# Mutating a minibinder against endoribonuclease YbeY

The target was endoribonuclease YbeY: MDVENDRPPRRGAAGERNSGTMIYPALPATEVLVVAECWRAEAGAEAIIHRAVETAAGMVDTDTGDAELAIMLTDDAGIRTLNANWRGIDKPTNVLSFPALQPTGAPSPDDAPRMLGDIAIAYETLRREACDEHKPFDHHLSHLTIHGFLHLIGYDHETDEEAGEMENLERKILARLGIPDPYAPQERMA

The starting binder was: RRRIFPEPESPEDMLEMYEEMLEEVEEEEREAGESTEESEEAKRVLEELIKARREYVERRRRRR

The predicted pose of the binder on its target:
Amino acid sequence: MDVENDRPPRRGAAGERNSGTMIYPALPATEVLVVAECWRAEAGAEAIIHRAVETAAGMVDTDTGDAELAIMLTDDAGIRTLNANWRGIDKPTNVLSFPALQPTGAPSPDDAPRMLGDIAIAYETLRREACDEHKPFDHHLSHLTIHGFLHLIGYDHETDEEAGEMENLERKILARLGIPDPYAPQERMA
Amino acid sequence: RRRIFPEPESPEDMLEMYEEMLEEVEEEEREAGESTEESEEAKRVLEELIKARREYVERRRRRR
């Protein structure tokens, strides 16, 4: 079972690619907001997040080139209240995604960048999970960032088929970053 | 399911949603007569989200 927030079970704009006239996609503008002071101990976190989003954006079918998102670096205390208000679950979680529900691939009115939504990531839970799974903090941060980003653009895991599709894409993106498969049986033993 | 707030359909809806969440946290604090570390951190996160969404909405208005 995933620790992701609940989203509407919609396949987003991960539909068919038109292969005849595709041009190189531009990259989304990601704002990283360090809210919880504990993140100050992780000097490389913002760079890791930017690289993860940029890599994912270059590998998805959805055009995110004129889009924005924000990623909030918070802690268990902050995310617990958000999780309670957003999902009705009064517990910390590792990541929450708040999609804007705008159709992906639709042109923005008035040239405005499209707002994909916001992601919140909790430090203590992330650190604990990385330790428990014997993986570098940076690898787990990259995975959660990619996972949240895919939710913003419409991927979901409500069915086994959706979960398989999403996980396969996550593996490919992580492999491009040099990160081992987080869903491999040996790598997931804790 | 268990969502208190409906999913937003626009950045303006997101801003409104975050503002309503902040008001709920503040109301709970007033009813309890105190704040907690959790309520204070949630307010900080919400204030940053609100700031970011206000800035987006303002940029969109001015750039047109």
């Amino acid at each position: 079972m995933d620790v992701e927030n609940d989203r509407p079970p919609r396949r987003g704009a991960a539909g068919e690619r038109n292969s005849g006239t595709m041009i190189y996609p531009a990259l989304p503008a990601t704002e990283v907001l360090v809210v919880a002071e504990c993140w100050r101990a992780e000097a490389g976190a913002e760079a890791i997040i930017h690289r993860a989003v940029e890599t994912a954006a270059g590998m998805v079918d959805t055009d995110t080139g004129d889009a924005e998102l924000a990623i909030m670096l918070t802690d268990d205390a902050g995310i617990r209240t958000l999780n309670a208000n957003w999902r009705g679950i009064d517990k910390p979680t590792n990541v929450l995604s708040f999609p804007a529900l705008q159709p992906t691939g639709a042109p923005s009115p008035d040239d405005a960048p499209r707002m994909l939504g916001d992601i919140a990531i909790a430090y203590e839970t992330l650190r604990r999970e990385a330790c428990d799974e014997h993986k570098p903090f940076d690898h787990h941060l990259s995975h959660l960032t990619i996972h949240g980003f895919l939710h913003l653009i419409g991927y979901d895991h409500e069915t086994d088929e959706e979960a398989g599709e999403m996980e396969n894409l996550e593996r490919k993106i992580l492999a491009r970053l040099g990160i081992p498969d987080p869903y491999a049986p040996q790598e997931r033993m804790a | 399911r268990r969502r208190i707030f409906p999913e937003p359909e626009s950045p303006e809806d997101m801003l409104e949603m975050y503002e309503e969440m902040l008001e709920e946290v503040e109301e709970e604090e007033r009813e309890a007569g105190e704040s907690t570390e959790e309520s204070e951190e949630a307010k900080r996160v919400l204030e940053e989200l609100i700031k970011a969404r206000r800035e987006y909405v303002e940029r969109r208005r001015r750039r047109r």

All structures and effects on binding described here are computed estimates, presumably reasonable but never measured.

## The binder's N-terminal loop

Round 1 made R2E and E9Y in the binder's opening loop, where Arg2 grazed the target's Gly88 and Glu9 its Ala100 and Leu101. Predicted binding was reduced, so the starting design remained the running best. The binder shifted, with Tyr9 lying against target Trp86 and forming a backbone hydrogen bond to target Leu101. These added contacts did not explain the loss.

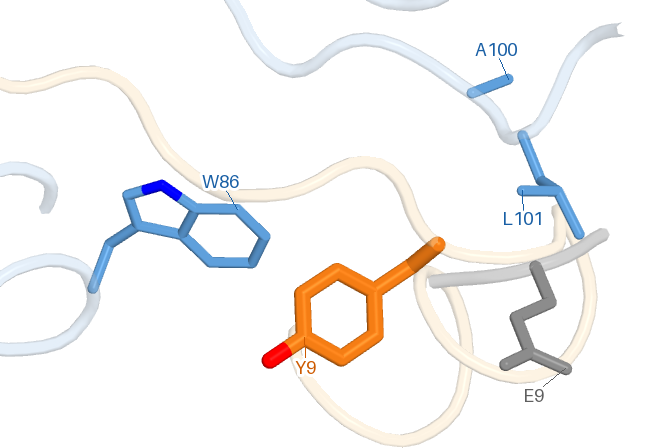
E9Y near target Trp86, Ala100 and Leu101, with the old side chain gray, the new one orange and target residues blue. These views use one predicted model apiece and draw its polar contacts as dashes; the description keeps to bonds found in a majority of the models.

Round 2 combined E7S, P11Y and L46I. Glu7 had touched target Trp86 and Leu101, Pro11 in helix 1 target Met115, and Leu46 in helix 2 target Leu82. The variant was expected to be a far weaker binder and was dropped. It could not be placed reliably on the target, leaving the responsible mutation unknown.

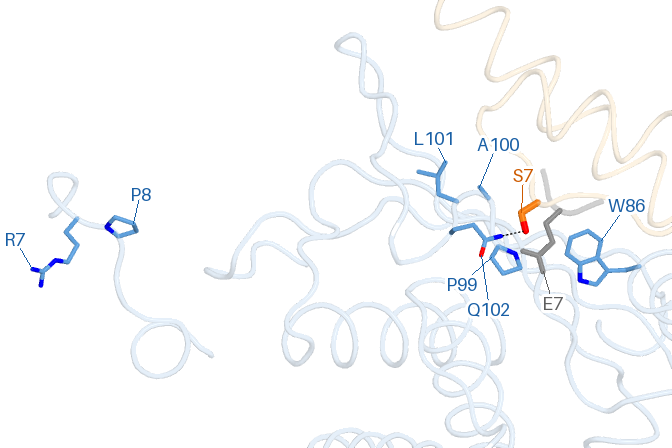
E7S among target residues including Trp86, Ala100 and Leu101.

## Helix 2 and the target loop around Pro113

In round 3, R44K and R60L replaced two arginines of helix 2. Arg44 had brushed target Val35, while Arg60 rested on target Ala112. The pair was predicted to be beneficial, giving a new running best. Both new side chains made only light contact, but binder Arg63 settled against target Ala112, and binder Glu55 no longer sat close to target Glu31. Less repulsion between those acids may have helped.

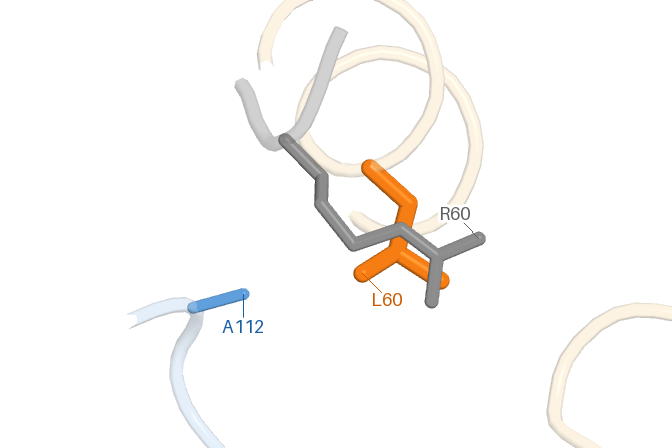
R60L beside target Ala112.

Round 4 introduced R3H, L49I and Y56F. Arg3 had skimmed target Ala84 and Asn85, and Leu49 lay against target Met72 and Asp118. Tyr56 contacted target Glu68, Pro113 and Met115, hydrogen bonding to the backbone of the latter two. This design was predicted to bind more tightly and became the running best. His3 lightly reached target Trp86, Ile49 kept the same partners, and Phe56 gave up the hydrogen bonds but added target Arg114. Nonpolar packing may have mattered more there than the hydroxyl, although no mutation was tested alone.

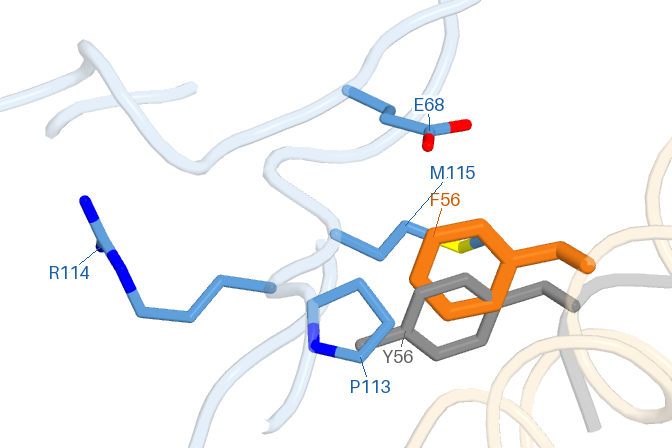
Y56F with target Glu68, Pro113, Arg114 and Met115.

Round 5 tried P11I, Y18L and F56K. Pro11 and Phe56 both leaned on the target loop carrying Met115, while Tyr18 in helix 1 touched target Phe98 and hydrogen bonded to target Asp118. Predicted binding fell sharply, and the mutations were discarded. No dependable binding arrangement emerged, plausibly because two aromatic anchors had gone at once.

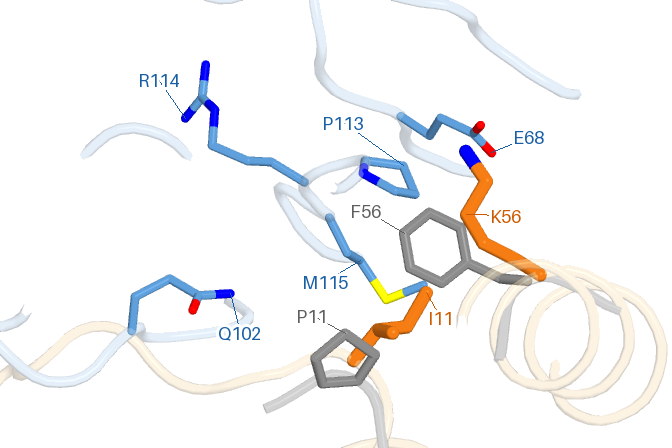
F56K and P11I laid onto the earlier design's pose, near target Glu68, Pro113 and Met115.

## Charged side chains along helix 2

Round 6 brought E38L, R59Y and L60V. Glu38 and Arg59 had formed salt bridges with target Arg80 and Glu68, respectively, and Leu60 touched target Ala112 and Pro113. The set was predicted to diminish binding and was not kept. In a shifted pose, Tyr59 met target Pro113, while Leu38 and Val60 found no lasting partner. Losing both charge pairs was a likely cause.

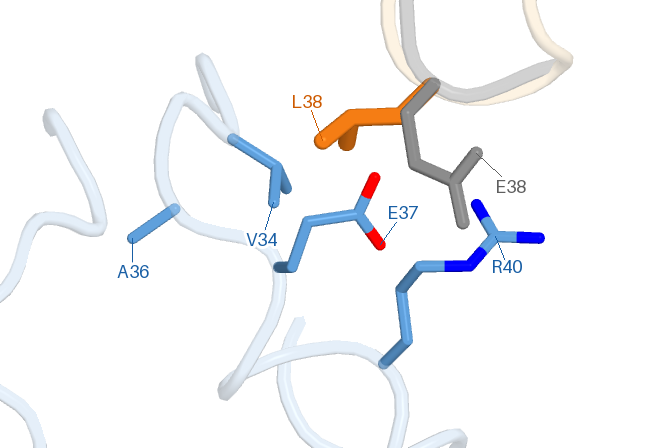
E38L near target Val34, Ala36, Glu37 and Arg40, with the old binder laid onto the new pose.

Round 7 paired L46P, at the contact with target Leu82, with R59Y, at the bridge to target Glu68. The variant was predicted to bind far more weakly and was rejected. Its position on the target was uncertain. Proline lacks the backbone hydrogen that a helix needs, so it probably disturbed helix 2, perhaps compounding the loss of Arg59's charge.

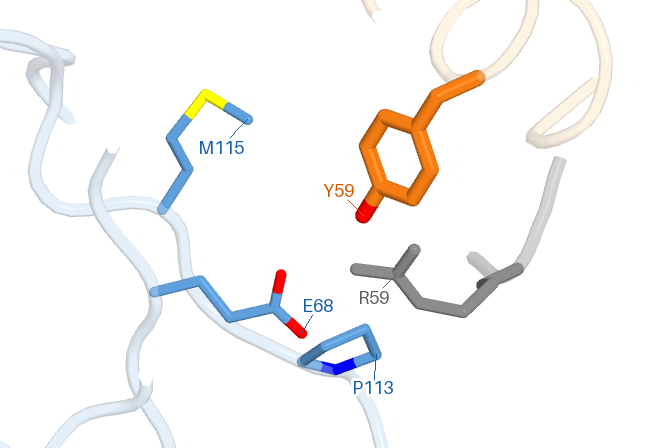
R59Y laid onto the earlier design's pose, near target Glu68, Pro113 and Met115.

The mutations of round 8 were I4L and R53E. Ile4 had rested on target Gly88, and Arg53 touched target Met115 and formed a salt bridge with target Asp118. They were predicted to be strongly deleterious, and the running best stood. The binder shifted, Leu4 made no stable contact, and Glu53 lay near target Asp118. Turning an attraction into a repulsion was the likeliest explanation.

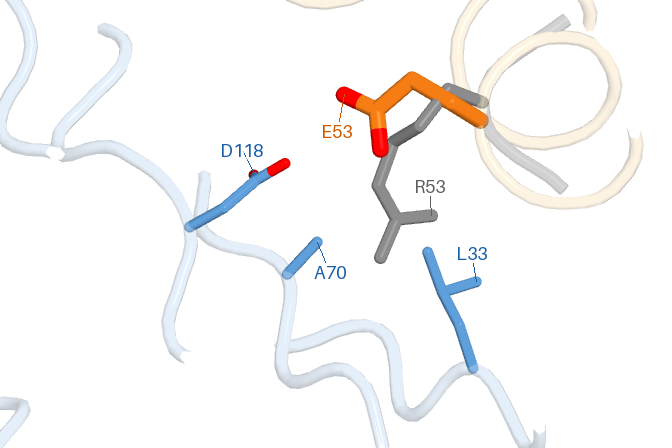
R53E near target Leu33, Ala70 and Asp118, with the old binder laid onto the new pose.

Round 9 tested P11F and R63E, where Pro11 lay on target Met115 and Arg63 just reached target Asp111. Weaker binding was predicted, so neither was retained. Phe11 touched target Arg114 and Met115, Glu63 had no consistent partner, and binder Arg53 gained a salt bridge to target Glu68. The contacts offered no clear reason for the decline.

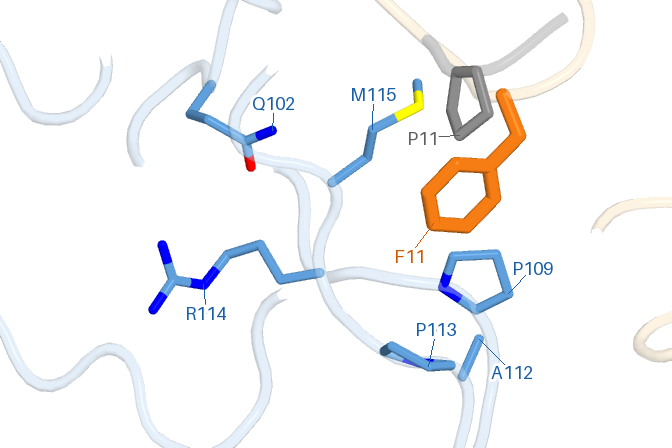
P11F beside the target loop containing Pro113, Arg114 and Met115.

## Around the target's Thr81 and Trp86

Round 10 made E24Q in helix 1 and A42G in helix 2. Glu24 had grazed target Asn85, and Ala42 sat against target Thr81. Predicted binding improved, and both mutations entered the running best. Gln24 kept its light contact, while Gly42 only brushed target Gly78 and Thr81. Glycine usually costs helix stability, but removing a methyl group may have eased the fit against the target helix. Removing Glu24's charge could also have contributed.

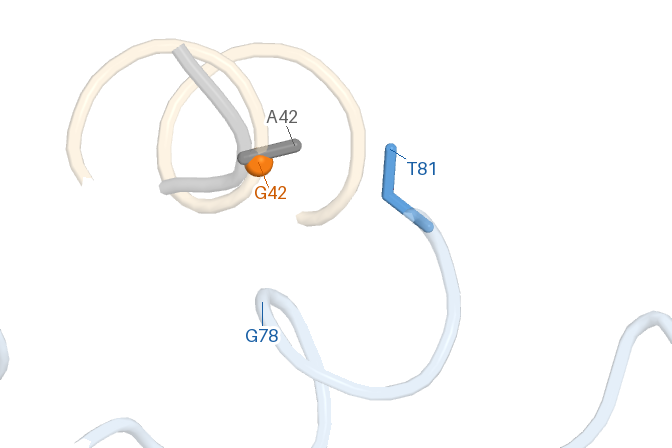
A42G opposite target Gly78 and Thr81.

In round 11, H3M and I4M changed loop residues that now lay against target Trp86 and Arg87, respectively. The pair was predicted to be roughly neutral and was not adopted. Met4 held the same contact and Met3 made only glancing ones, suggesting some tolerance at this edge of the interface.

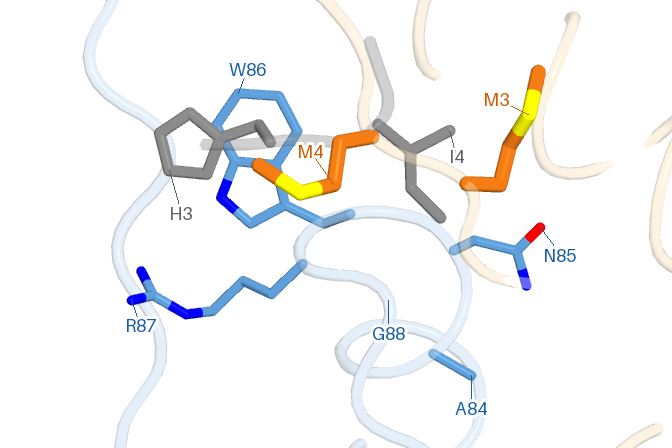
I4M and H3M along target Ala84 to Gly88.

Round 12 combined M17Q and G42V. Met17 in helix 1 had leaned on target Trp86, and Gly42 faced target Gly78 and Thr81. A much weaker binder was expected, leaving the running best in place. Gln17 still met target Trp86 and Val42 pressed on target Thr81, but binder Tyr18 lost target Phe98 and binder Glu37 lost target Ala77. Branched valine may have wedged the helices apart, while polar glutamine probably suited the tryptophan ring less well.

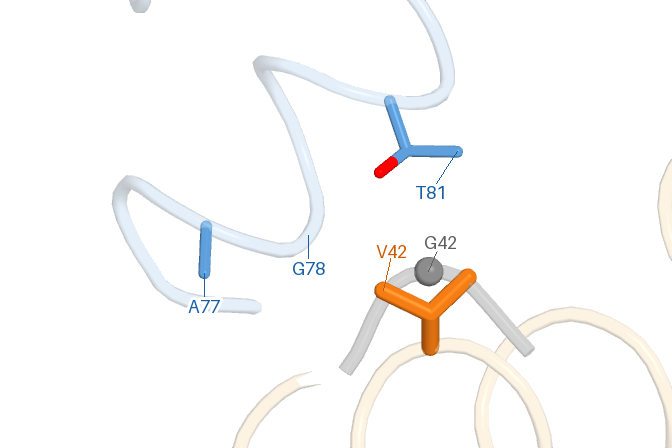
G42V with target Ala77, Gly78 and Thr81.

Round 13 introduced G42K, again opposite target Thr81, and I49Y, where isoleucine contacted target Met72 and Asp118. Predicted binding was greatly reduced, and both were set aside. There was no trustworthy pose to inspect, but either larger side chain could have overfilled its space.

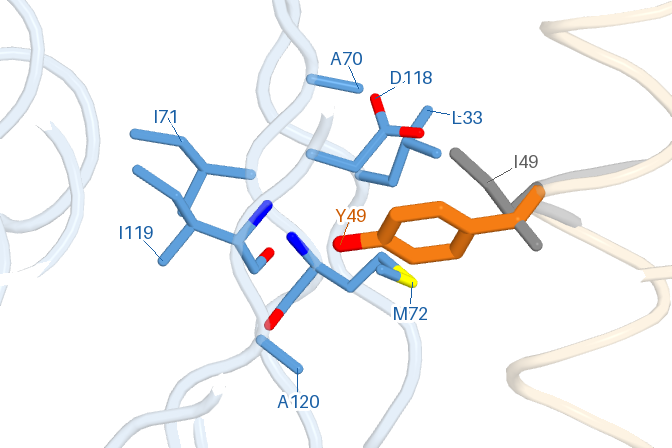
I49Y laid onto the earlier design's pose, near target Leu33, Ala70, Met72 and Asp118.

## The face of helix 1

Round 14 changed two neighbours with M17I and Y18E. Met17 had touched target Trp86, and Tyr18 target Phe98 and Asp118. The pair was predicted to diminish binding severely and was dropped. The binder could not be positioned with confidence. Glutamate would remove the ring and bring a negative charge toward target Asp118, a plausible source of trouble.

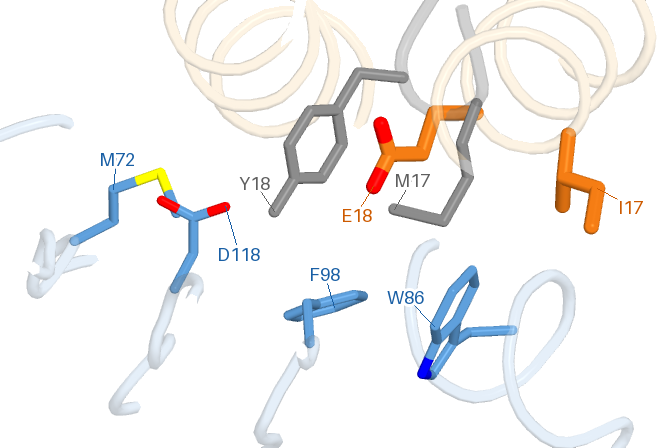
Y18E and M17I with target Met72, Trp86, Phe98 and Asp118.

In round 15, H3R restored the original residue beside target Trp86, and Y18L replaced the partner of target Phe98 and Asp118. This variant was predicted to bind much more weakly and went no further. Neither new residue held a contact, the pose shifted, and binder Pro11 and Met14 lost target Met115. Because earlier designs had accommodated Arg3, losing Tyr18 seemed the greater problem.

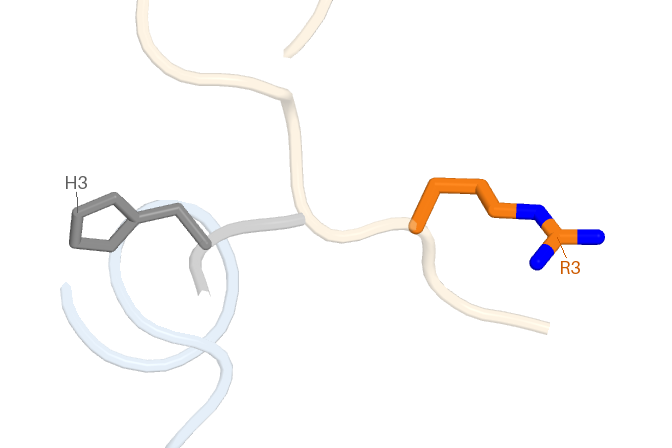
H3R with the old binder laid onto the new pose and no target residue close enough to draw.

Round 16 tried V25L and E38Y. Val25 had skimmed target Thr81 and Asn85, while Glu38 touched target Ala77, bridged to its Arg80 and made a backbone hydrogen bond with its Thr81. The mutations were predicted to be highly deleterious and were rejected. The binder took a different pose, with Leu25 on target Trp86 and Tyr38 on target Thr81 and Asn85. Added bulk and the missing salt bridge may both have displaced it.

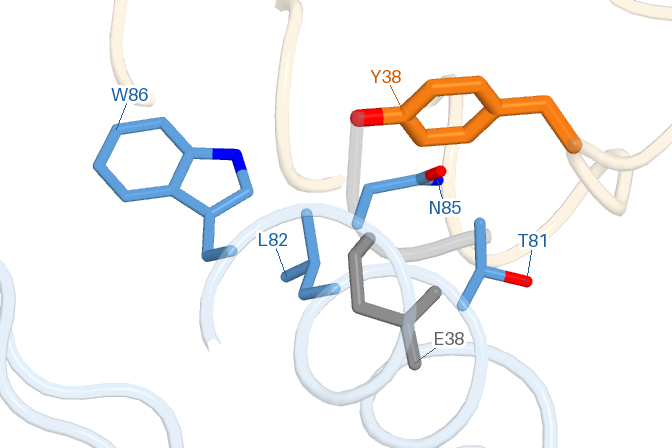
E38Y near target Thr81, Leu82, Asn85 and Trp86, with the old binder laid onto the new pose.

## Helix 2 over the target's strands

Round 17 made A52G and F56L. Ala52 had lightly touched target Glu31 and Leu33, and Phe56 lay against target Glu68 and Pro113 to Met115. Predicted binding was essentially unchanged, so the running best stayed. Leu56 met target Glu31 instead, and contacts were traded elsewhere, with binder Met17 replacing Tyr18 against target Phe98. The gains and losses may have balanced.

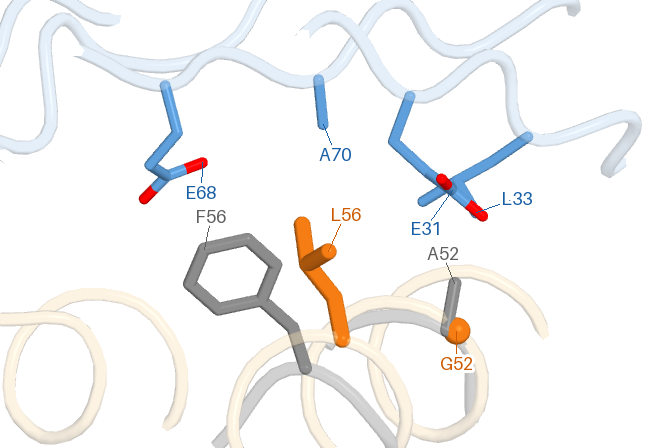
F56L and A52G near target Glu31, Leu33, Glu68 and Ala70, with the old binder laid onto the new pose.

Round 18 combined I49K, at the contact with target Met72 and Asp118, and F56A, beside the target's Pro113 loop. The result was expected to be a far weaker binder and was discarded. No reliable complex emerged. Putting a charge in a closely packed spot and shrinking a large nonpolar side chain could each have been costly.

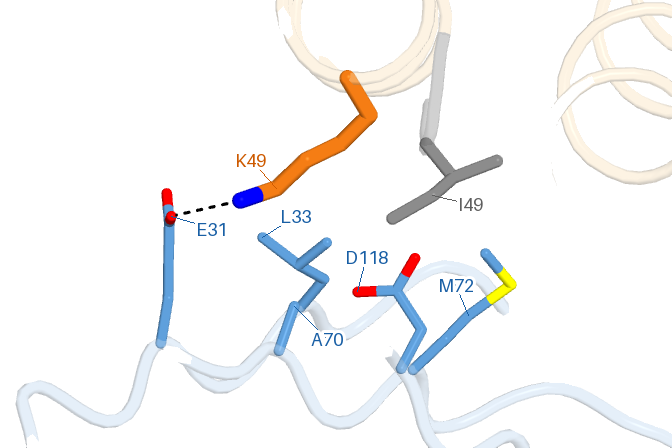
I49K among target Glu31, Leu33, Ala70, Met72 and Asp118.

## The whole interface

The best design overall came from round 10 and carried R3H, E24Q, A42G, R44K, L49I, Y56F and R60L. It was predicted to bind far more tightly than the start, with a confidently modelled interface.

Its sequence was: RRHIFPEPESPEDMLEMYEEMLEQVEEEEREAGESTEESEEGKKVLEEIIKARREFVERLRRRR

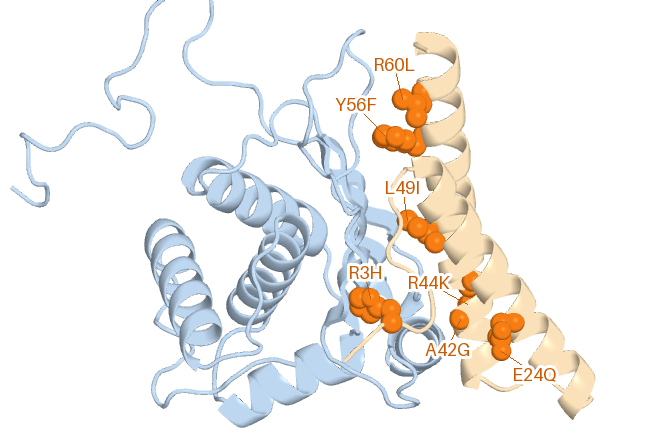
The final complex, with the target pale blue, the binder pale orange and side chains that differ from the start as orange spheres.

The predictions favored a largely nonpolar binder face: Met14 against target Phe98 and Met115, Met17 and Met21 against target Trp86, and Val45, Leu46 and Ile49 over the patch formed by target Met72 and Leu82. Binder position 56 suited a sizeable hydrophobic residue, phenylalanine or leucine, and position 42 a very small one. Polar partners completed the fit, with binder Tyr18 and Arg53 engaging target Asp118, binder Glu38 pairing with target Arg80, and binder Arg59 with target Glu68.

Since mutations always came in groups, these preferences remain inferences. In the binder, the predictions argued against replacing Tyr18 or Pro11, removing or reversing the salt bridges, enlarging position 42, placing a charge or a large ring at 49, and putting proline inside helix 2.